Scientist: The binder covers a mostly helical surface where exposed alanine, leucine and phenylalanine side chains lie among charged ones. That surface belongs to the sulfur reduction protein DsrE from Marinobacter, and the binder is a 90-residue minibinder.

The target sequence is: MDRRYLFVIDRAPYGDWSGRETLDMALSAAAFDQPVALLFTEAGVNWLREQQHPTAIEQKTVSRNLSAAALFGIEALYADQSSLDRFAMTQTDPSLDVTPITSIREVEDQFTDVVRL

The starting design is: SMTPEEKLRAILERGYALRDAIRRGASDEERERIIKQIIAKIKRTIREDPGLAEELSSLFMKLPEVVMSDDPEKMINDFIRAVEAVLAAQ

Predicted structure:
């Protein structure tokens, strides 16, 4: 079975480089033509927030990071529905092709490698 | 068939095209179209010339910065210089 990577982003994009490190690892795997998807859980769902009326806080960086993921071969963006609900996110950014999921375990079972940082 | 040198020059030419687009203030759509061409050339070169895989993967990892950075012209210049360095080592 060929390798399929799921990278989990569970921290908000604000004031912390950990989400960036996970994205960089995912982009590296995609460079070697490996199937790669991202899963946003917990505070990580804040990466997917619609930015219609932004404050000055890192909005450009978040939008650019997500554009990089899609452009550089990340095949899917999954979001944990219970986390979306907890953070009061009735909608994710409509420019992103986000797939809400109800079972993290069922999604993780579709991948050979699940990477958490 | 193309030599590794010819493939690197093709990548470099697209790098110059992206730099020109950035300098003109071209739309995100135009910039992304050129970036996709560069990505395709890098991935093809990795497949066809596995002895260059480390160098080409390093080049690939510089491209997200052209999209993510506040200074895309600096980042594409860094990419171009890196391609030139790999080419000079051929």
């Amino acid at each position: 079975m060929d390798r399929r990577y799921l990278f989990v982003i569970d921290r908000a994009p604000y004031g912390d480089w950990s989400g960036r490190e996970t994205l960089d690892m995912a982009l590296s795997a995609a460079a070697f033509d490996q199937p790669v998807a991202l899963l946003f859980t917990e505070a990580g769902v804040n990466w997917l927030r619609e930015q219609q009326h932004p404050t000055a806080i890192e909005q450009k960086t978040v939008s650019r990071n997500l554009s990089a993921a899609a452009l550089f071969g990340i095949e899917a963006l999954y979001a944990d529905q219970s986390s979306l609900d907890r953070f009061a996110m009735t909608q994710t950014d409509p420019s992103l092709d986000v797939t809400p999921i109800t079972s993290i375990r069922e999604v993780e079972d579709q991948f050979t490698d699940v990477v958490r940082l | 068939s193309m030599t590794p040198e010819e493939k690197l020059r093709a990548i470099l030419e697209r790098g110059y095209a992206l730099r020109d687009a950035i300098r003109r203030g071209a739309s995100d759509e135009e910039r992304e179209r050129i970036i996709k061409q560069i990505i395709a050339k890098i991935k093809r070169t990795i497949r066809e010339d596995p002895g260059l895989a480390e160098e080409l993967s390093s080049l690939f990892m510089k491209l997200p910065e052209v999209v993510m950075s506040d200074d895309p012209e600096k980042m594409i210049n860094d990419f171009i210089r890196a391609v030139e360095a790999v080419l000079a080592a051929q």

Colleague: All the structures and outcomes here are computed rather than measured. The binder meets the target with helices 2 and 3, and each trial makes substitutions in the best design so far.

Scientist: What comes of changing proline 64 to alanine and methionine 68 to arginine? Pro64 touches target Leu27 and Phe72, while Met68 meets target Arg20, Arg64, Asn65 and Ala68.

Colleague: The pair is predicted to improve binding, and both are kept. Ala64 touches only target Phe72. Arg68 forms a salt bridge with target Asp24 and a hydrogen bond with Asn65, which may outweigh repulsion from nearby Arg20, though either substitution could contribute.

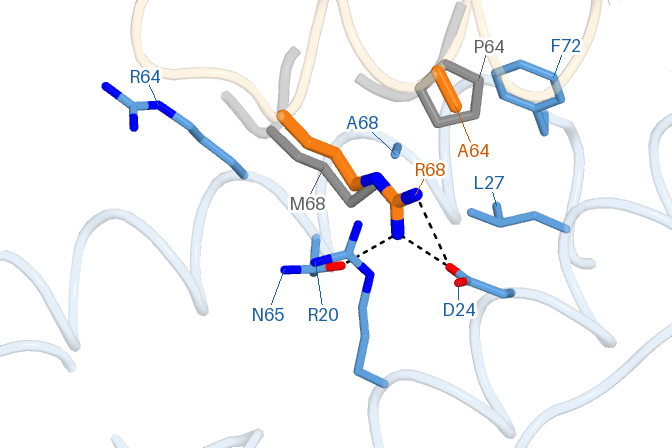
Proline 64 to alanine and methionine 68 to arginine, with old side chains gray, new ones orange, and target residues, including Asp24, Asn65 and Phe72, blue. Here and below, any dashes link polar atoms that lie close in one sampled model; the discussion ignores those that don't recur across predictions.

Scientist: And serine 57 to asparagine, in helix 3 against target Phe32?

Colleague: This is a far better predicted binder, so it carries forward. Asn57 still touches Phe32 and hydrogen-bonds to both the side chain and backbone of target Ser28. The longer amide probably reaches partners that serine cannot.

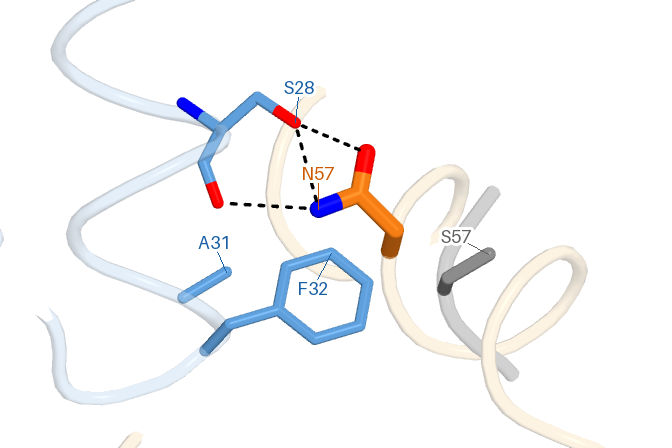
Serine 57 to asparagine, beside target Ser28 and Phe32.

Scientist: What about aspartate 28 to glutamate, aspartate 49 to glutamate and asparagine 57 to lysine? Only Asn57 has steady contacts, with target Ser28 and Phe32.

Colleague: Together they are predicted to stabilize the complex, and all three join the best design so far. Neither glutamate steadily touches the target, and Lys57 keeps Phe32 but gives up Ser28. These contacts don't explain the gain.

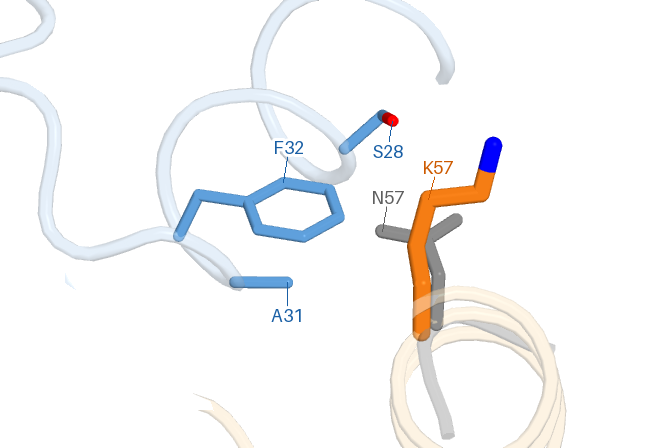
Asparagine 57 to lysine, beside target Ser28 and Phe32.

Scientist: Take glutamate 32 to aspartate, phenylalanine 60 to leucine and arginine 68 to asparagine. Glu32 touches target Leu71, Phe60 rests on target Ala30, Ala31 and Phe72, and Arg68 pairs with target Asp24.

Colleague: That design is predicted to bind far worse. Asp32 keeps its contact, but Leu60 misses target Ala30 and Asn68 has no salt bridge. Lost packing and lost charge pairing may both matter.

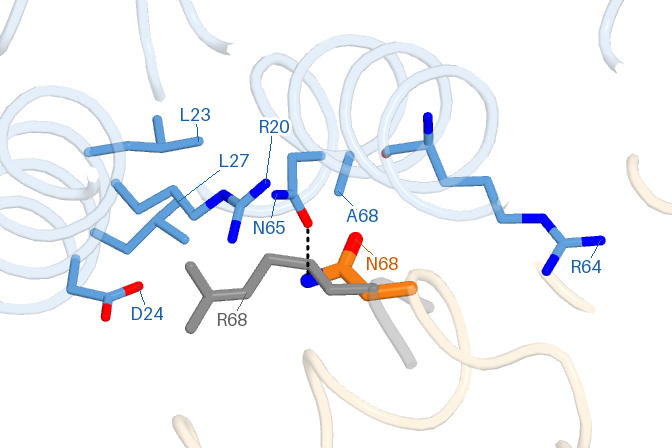
Arginine 68 to asparagine, near target Asp24 and Asn65.

Scientist: What does phenylalanine 60 to serine do alone, over target Ala30, Ala31 and Phe72?

Colleague: It is predicted to impair binding severely. Ser60 only grazes target Ala31 and Phe72. A small polar group presumably cannot cover this nonpolar patch as the ring does.

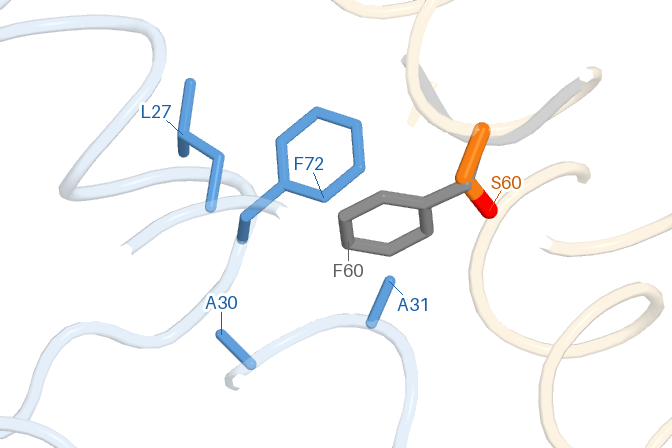
Phenylalanine 60 to serine, with target Ala30, Ala31 and Phe72.

Scientist: Consider isoleucine 35 to threonine, lysine 57 to methionine and arginine 68 to tryptophan. Their target partners include Leu71 and Phe72 for Ile35, Phe32 for Lys57, and Asp24 for Arg68.

Colleague: The result is a much poorer predicted binder. Met57 adds target Ser28 and Ala31, and Trp68 reaches target Leu27, but the salt bridge goes and Thr35 loses target Phe72. The added packing apparently fails to compensate.

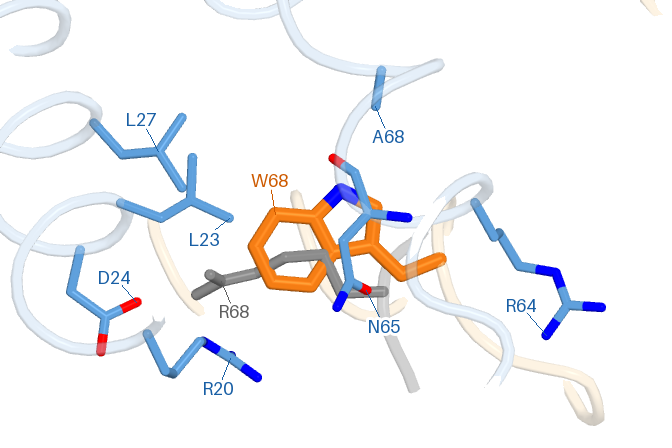
Arginine 68 to tryptophan, near target Asp24, Leu27 and Asn65.

Scientist: How about lysine 43 to glycine with phenylalanine 60 to tyrosine? Lys43, in helix 2, pairs with target Asp33, and Phe60 covers the nonpolar patch.

Colleague: They are predicted to destabilize the complex greatly. Tyr60 hydrogen-bonds to the backbone of target Phe72, but Gly43 makes no steady contact, and binder Arg47 also loses its bridge to Asp33. That lost attraction may be responsible, and glycine tends to weaken helices.

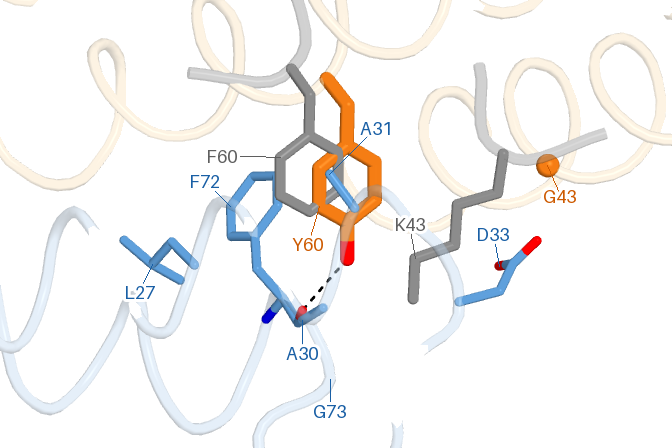
Lysine 43 to glycine and phenylalanine 60 to tyrosine, with target Asp33 and Phe72.

Scientist: Lys57 lies against target Phe32. What follows from lysine 57 to phenylalanine?

Colleague: The design is predicted to bind worse. Phe57 touches target Ser28, Ala31 and Phe32, while binder Phe60 loses target Ala30. Leaning on more residues evidently needn't help, and the contacts give no clear cause.

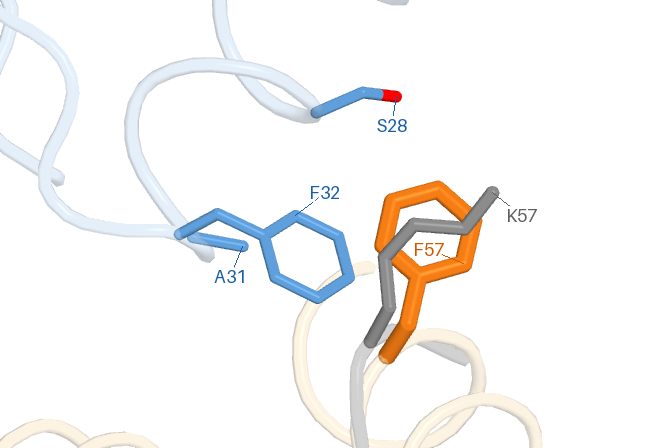
Lysine 57 to phenylalanine, beside target Ser28, Ala31 and Phe32.

Scientist: And arginine 47 to lysine with leucine 63 to arginine? Arg47 bridges to target Asp33, and Leu63 sits against target Phe72.

Colleague: This is a far poorer predicted binder. It cannot be placed reliably on the target, so its contacts are unknown. Burying a charge beside Phe72 could be costly, but the effect isn't isolated.

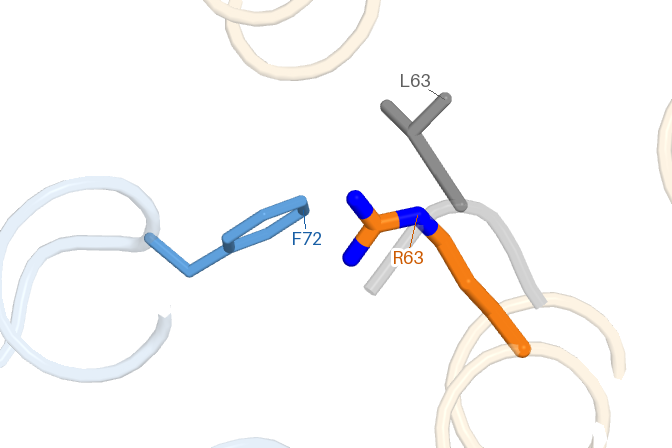
Leucine 63 to arginine, overlaid on the earlier design's pose beside target Phe72.

Scientist: What of isoleucine 35 to valine and lysine 57 to glutamate? Ile35 touches target Leu71 and Phe72, and Lys57 touches target Phe32.

Colleague: Predicted binding is about the same, and neither is adopted. Val35 keeps both contacts, while Glu57 keeps Phe32 and hydrogen-bonds to target Ser28. A positive charge at 57 seems dispensable.

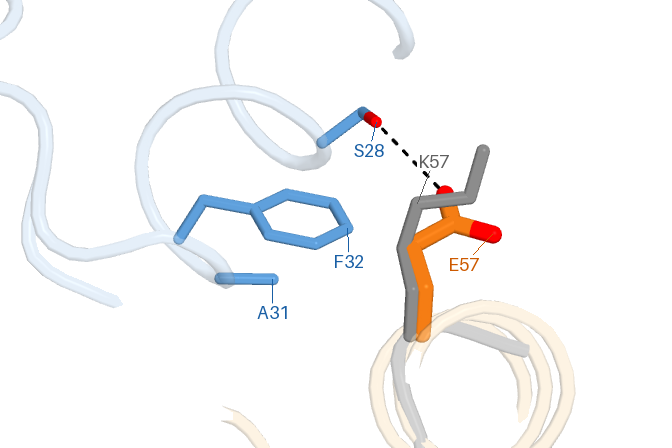
Lysine 57 to glutamate, beside target Ser28 and Phe32.

Scientist: Next come lysine 36 to leucine, isoleucine 46 to threonine and leucine 63 to isoleucine. The old residues touch target Leu71, Phe32 and Phe72, respectively.

Colleague: These are predicted to impair binding greatly. Each new residue keeps the same partner, so the contacts leave this unexplained. Threonine's polarity or isoleucine's different branching might fit the aromatic rings less well.

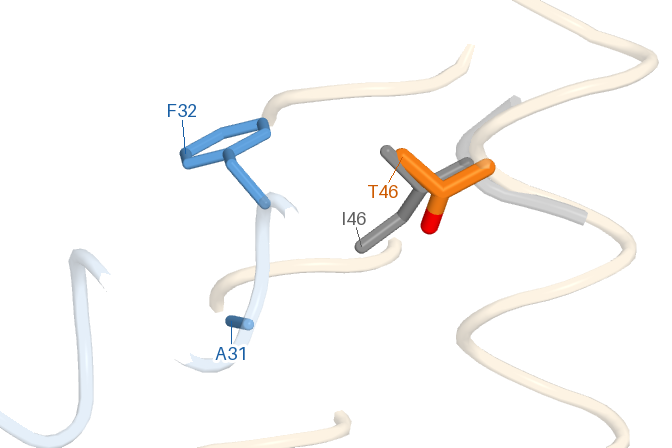
Isoleucine 46 to threonine, with target Ala31 and Phe32.

Scientist: What about arginine 68 to asparagine by itself? Besides bridging to target Asp24, Arg68 contacts target Arg20, Arg64, Asn65 and Ala68.

Colleague: That alone gives a much poorer predicted binder. Asn68 hydrogen-bonds to target Asn65 but no longer reaches Asp24, Arg20 or Ala68. This suggests that arginine's length and charge supply something local hydrogen bonds cannot.

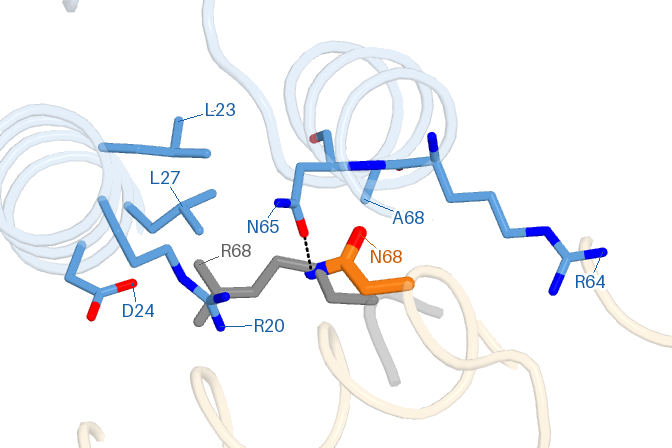
Arginine 68 to asparagine, near target Arg20, Asp24 and Asn65.

Scientist: And lysine 36 to glutamate, where helix 2 meets target Leu71?

Colleague: Predicted binding is essentially unchanged, so Lys36 stays. Glu36 also touches Leu71, probably through the carbon stem that both side chains share, leaving charge unimportant.

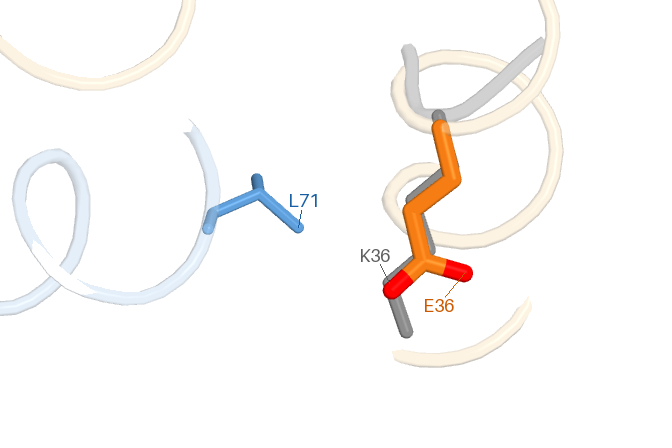
Lysine 36 to glutamate, beside target Leu71.

Scientist: Consider methionine 61 to threonine, arginine 68 to tyrosine and serine 69 to glutamine. Met61 spans target Asp24, Leu27 and Ser28, Arg68 pairs with that aspartate, and loop residue Ser69 makes a backbone hydrogen bond to target Arg64.

Colleague: The combination is predicted to bind far worse. Gln69 preserves the backbone bond, but Thr61 scarcely reaches the target and Tyr68 forms no salt bridge. Either loss could account for it.

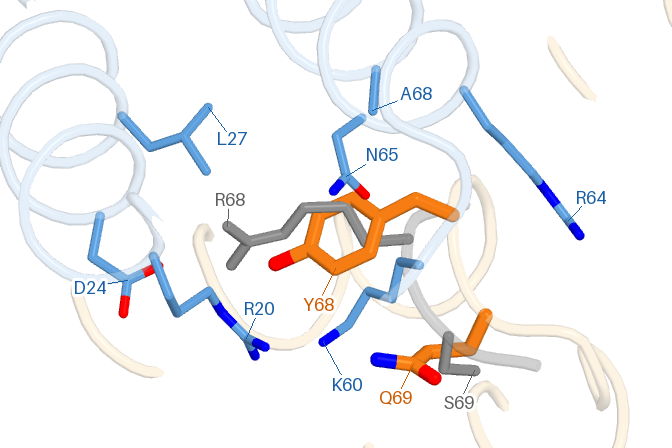
Arginine 68 to tyrosine and serine 69 to glutamine, near target Asp24 and Arg64.

Scientist: How does lysine 57 to leucine fare, at the contact with target Phe32?

Colleague: It is predicted to bind about equally well, and Lys57 remains. Leu57 touches target Ser28 and Phe32. Like lysine and glutamate, it may offer enough carbon surface to the ring.

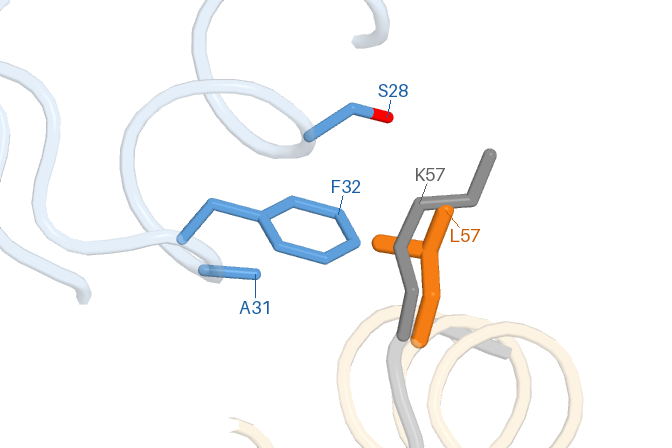
Lysine 57 to leucine, beside target Ser28 and Phe32.

Scientist: In helix 2, Ile39 rests on target Leu71 and Phe72. What happens with isoleucine 39 to tryptophan?

Colleague: It is predicted to destabilize the complex. Trp39 keeps Phe72 and hydrogen-bonds to the backbone of target Ala31, but leaves Leu71, and binder Arg47 loses its bridge to target Asp33. The bulky ring may displace its neighbours.

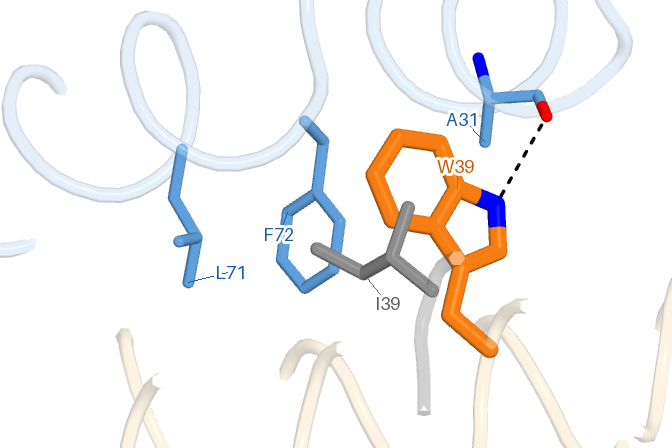
Isoleucine 39 to tryptophan, with target Ala31, Leu71 and Phe72.

Scientist: And lysine 43 to alanine with glutamate 65 to aspartate? Lys43 pairs with target Asp33, and Glu65 with target Arg20, close to Asp24.

Colleague: The pair is predicted to impair binding sharply. Asp65 keeps its salt bridge, while Ala43 has no steady contact. Losing the lysine is a plausible cause, although the shorter acid may contribute.

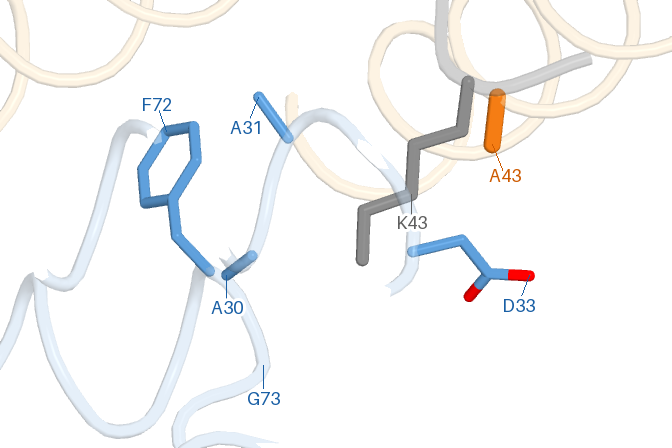
Lysine 43 to alanine, near target Ala31 and Asp33.

Scientist: Take lysine 36 to threonine, lysine 43 to leucine and glutamate 65 to lysine. The old residues meet target Leu71, Asp33 and Arg20, respectively.

Colleague: That design is predicted to bind much worse, and no dependable arrangement of the complex emerges. Leucine cannot form a salt bridge, and Lys65 might repel target Arg20, but this is inference from chemistry alone.

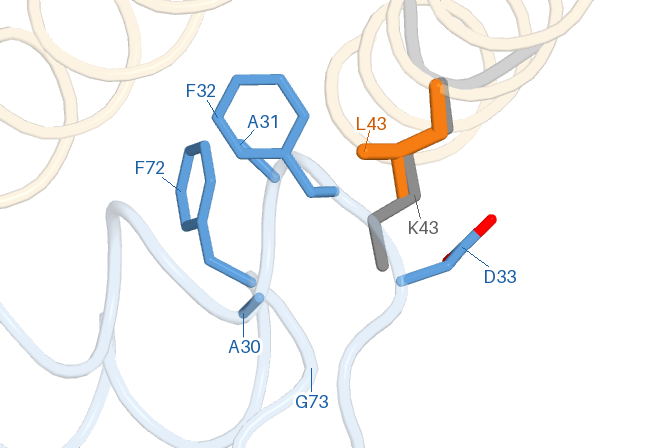
Lysine 43 to leucine, overlaid on the earlier design's pose near target Asp33.

Scientist: What about alanine 53 to isoleucine and arginine 68 to valine? Ala53 just brushes target Phe32, while Arg68 bonds with target Asp24, Arg64 and Asn65.

Colleague: They are predicted to destabilize the complex substantially. Ile53 settles against Phe32, but Val68 hardly reaches the target, and binder Ser69 loses its backbone bond. The new packing probably cannot repay the loss of arginine.

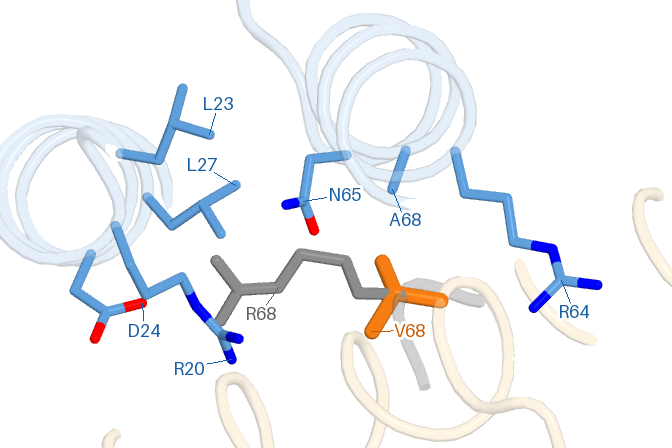
Arginine 68 to valine, near target Asp24, Arg64 and Asn65.

Scientist: Which design is best overall?

Colleague: The one from the third trial, a far better predicted binder than the start, with a confidently modelled interface. It carries aspartate 28 to glutamate, aspartate 49 to glutamate, serine 57 to lysine, proline 64 to alanine and methionine 68 to arginine.

Its sequence is: SMTPEEKLRAILERGYALRDAIRRGASEEERERIIKQIIAKIKRTIREEPGLAEELKSLFMKLAEVVRSDDPEKMINDFIRAVEAVLAAQ

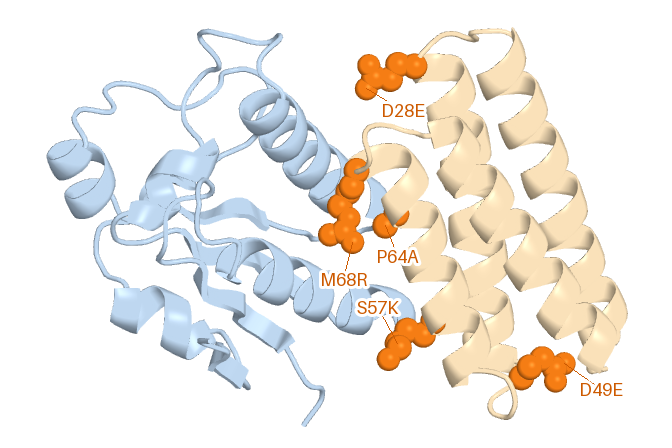
The whole final complex, with the target pale blue, the binder pale orange and side chains that differ from the start as orange spheres.

Scientist: So what does this target want from a binder?

Colleague: The predictions favor a nonpolar centre flanked by salt bridges. Binder Phe60 covers target Ala30, Ala31 and Phe72, with binder Ile35, Ile39, Ile46, Met61 and Leu63 packing around it. On one flank, long, positive Arg68 reaches target Asp24, and binder Glu65 pairs with target Arg20. On the other, binder Lys43 and Arg47 meet target Asp33. Single substitutions support Phe60, Arg68 and Ile39, while the case for the rest comes from combined changes.

There is more freedom at binder position 36, which accepts either charge, and at 57, where lysine, glutamate and leucine fare similarly, though serine and phenylalanine do less well. The predictions argue against a small polar residue at 60, a short neutral one at 68 or a bulky ring at 39 and, less directly, against removing the charge at 43 or adding one at 63.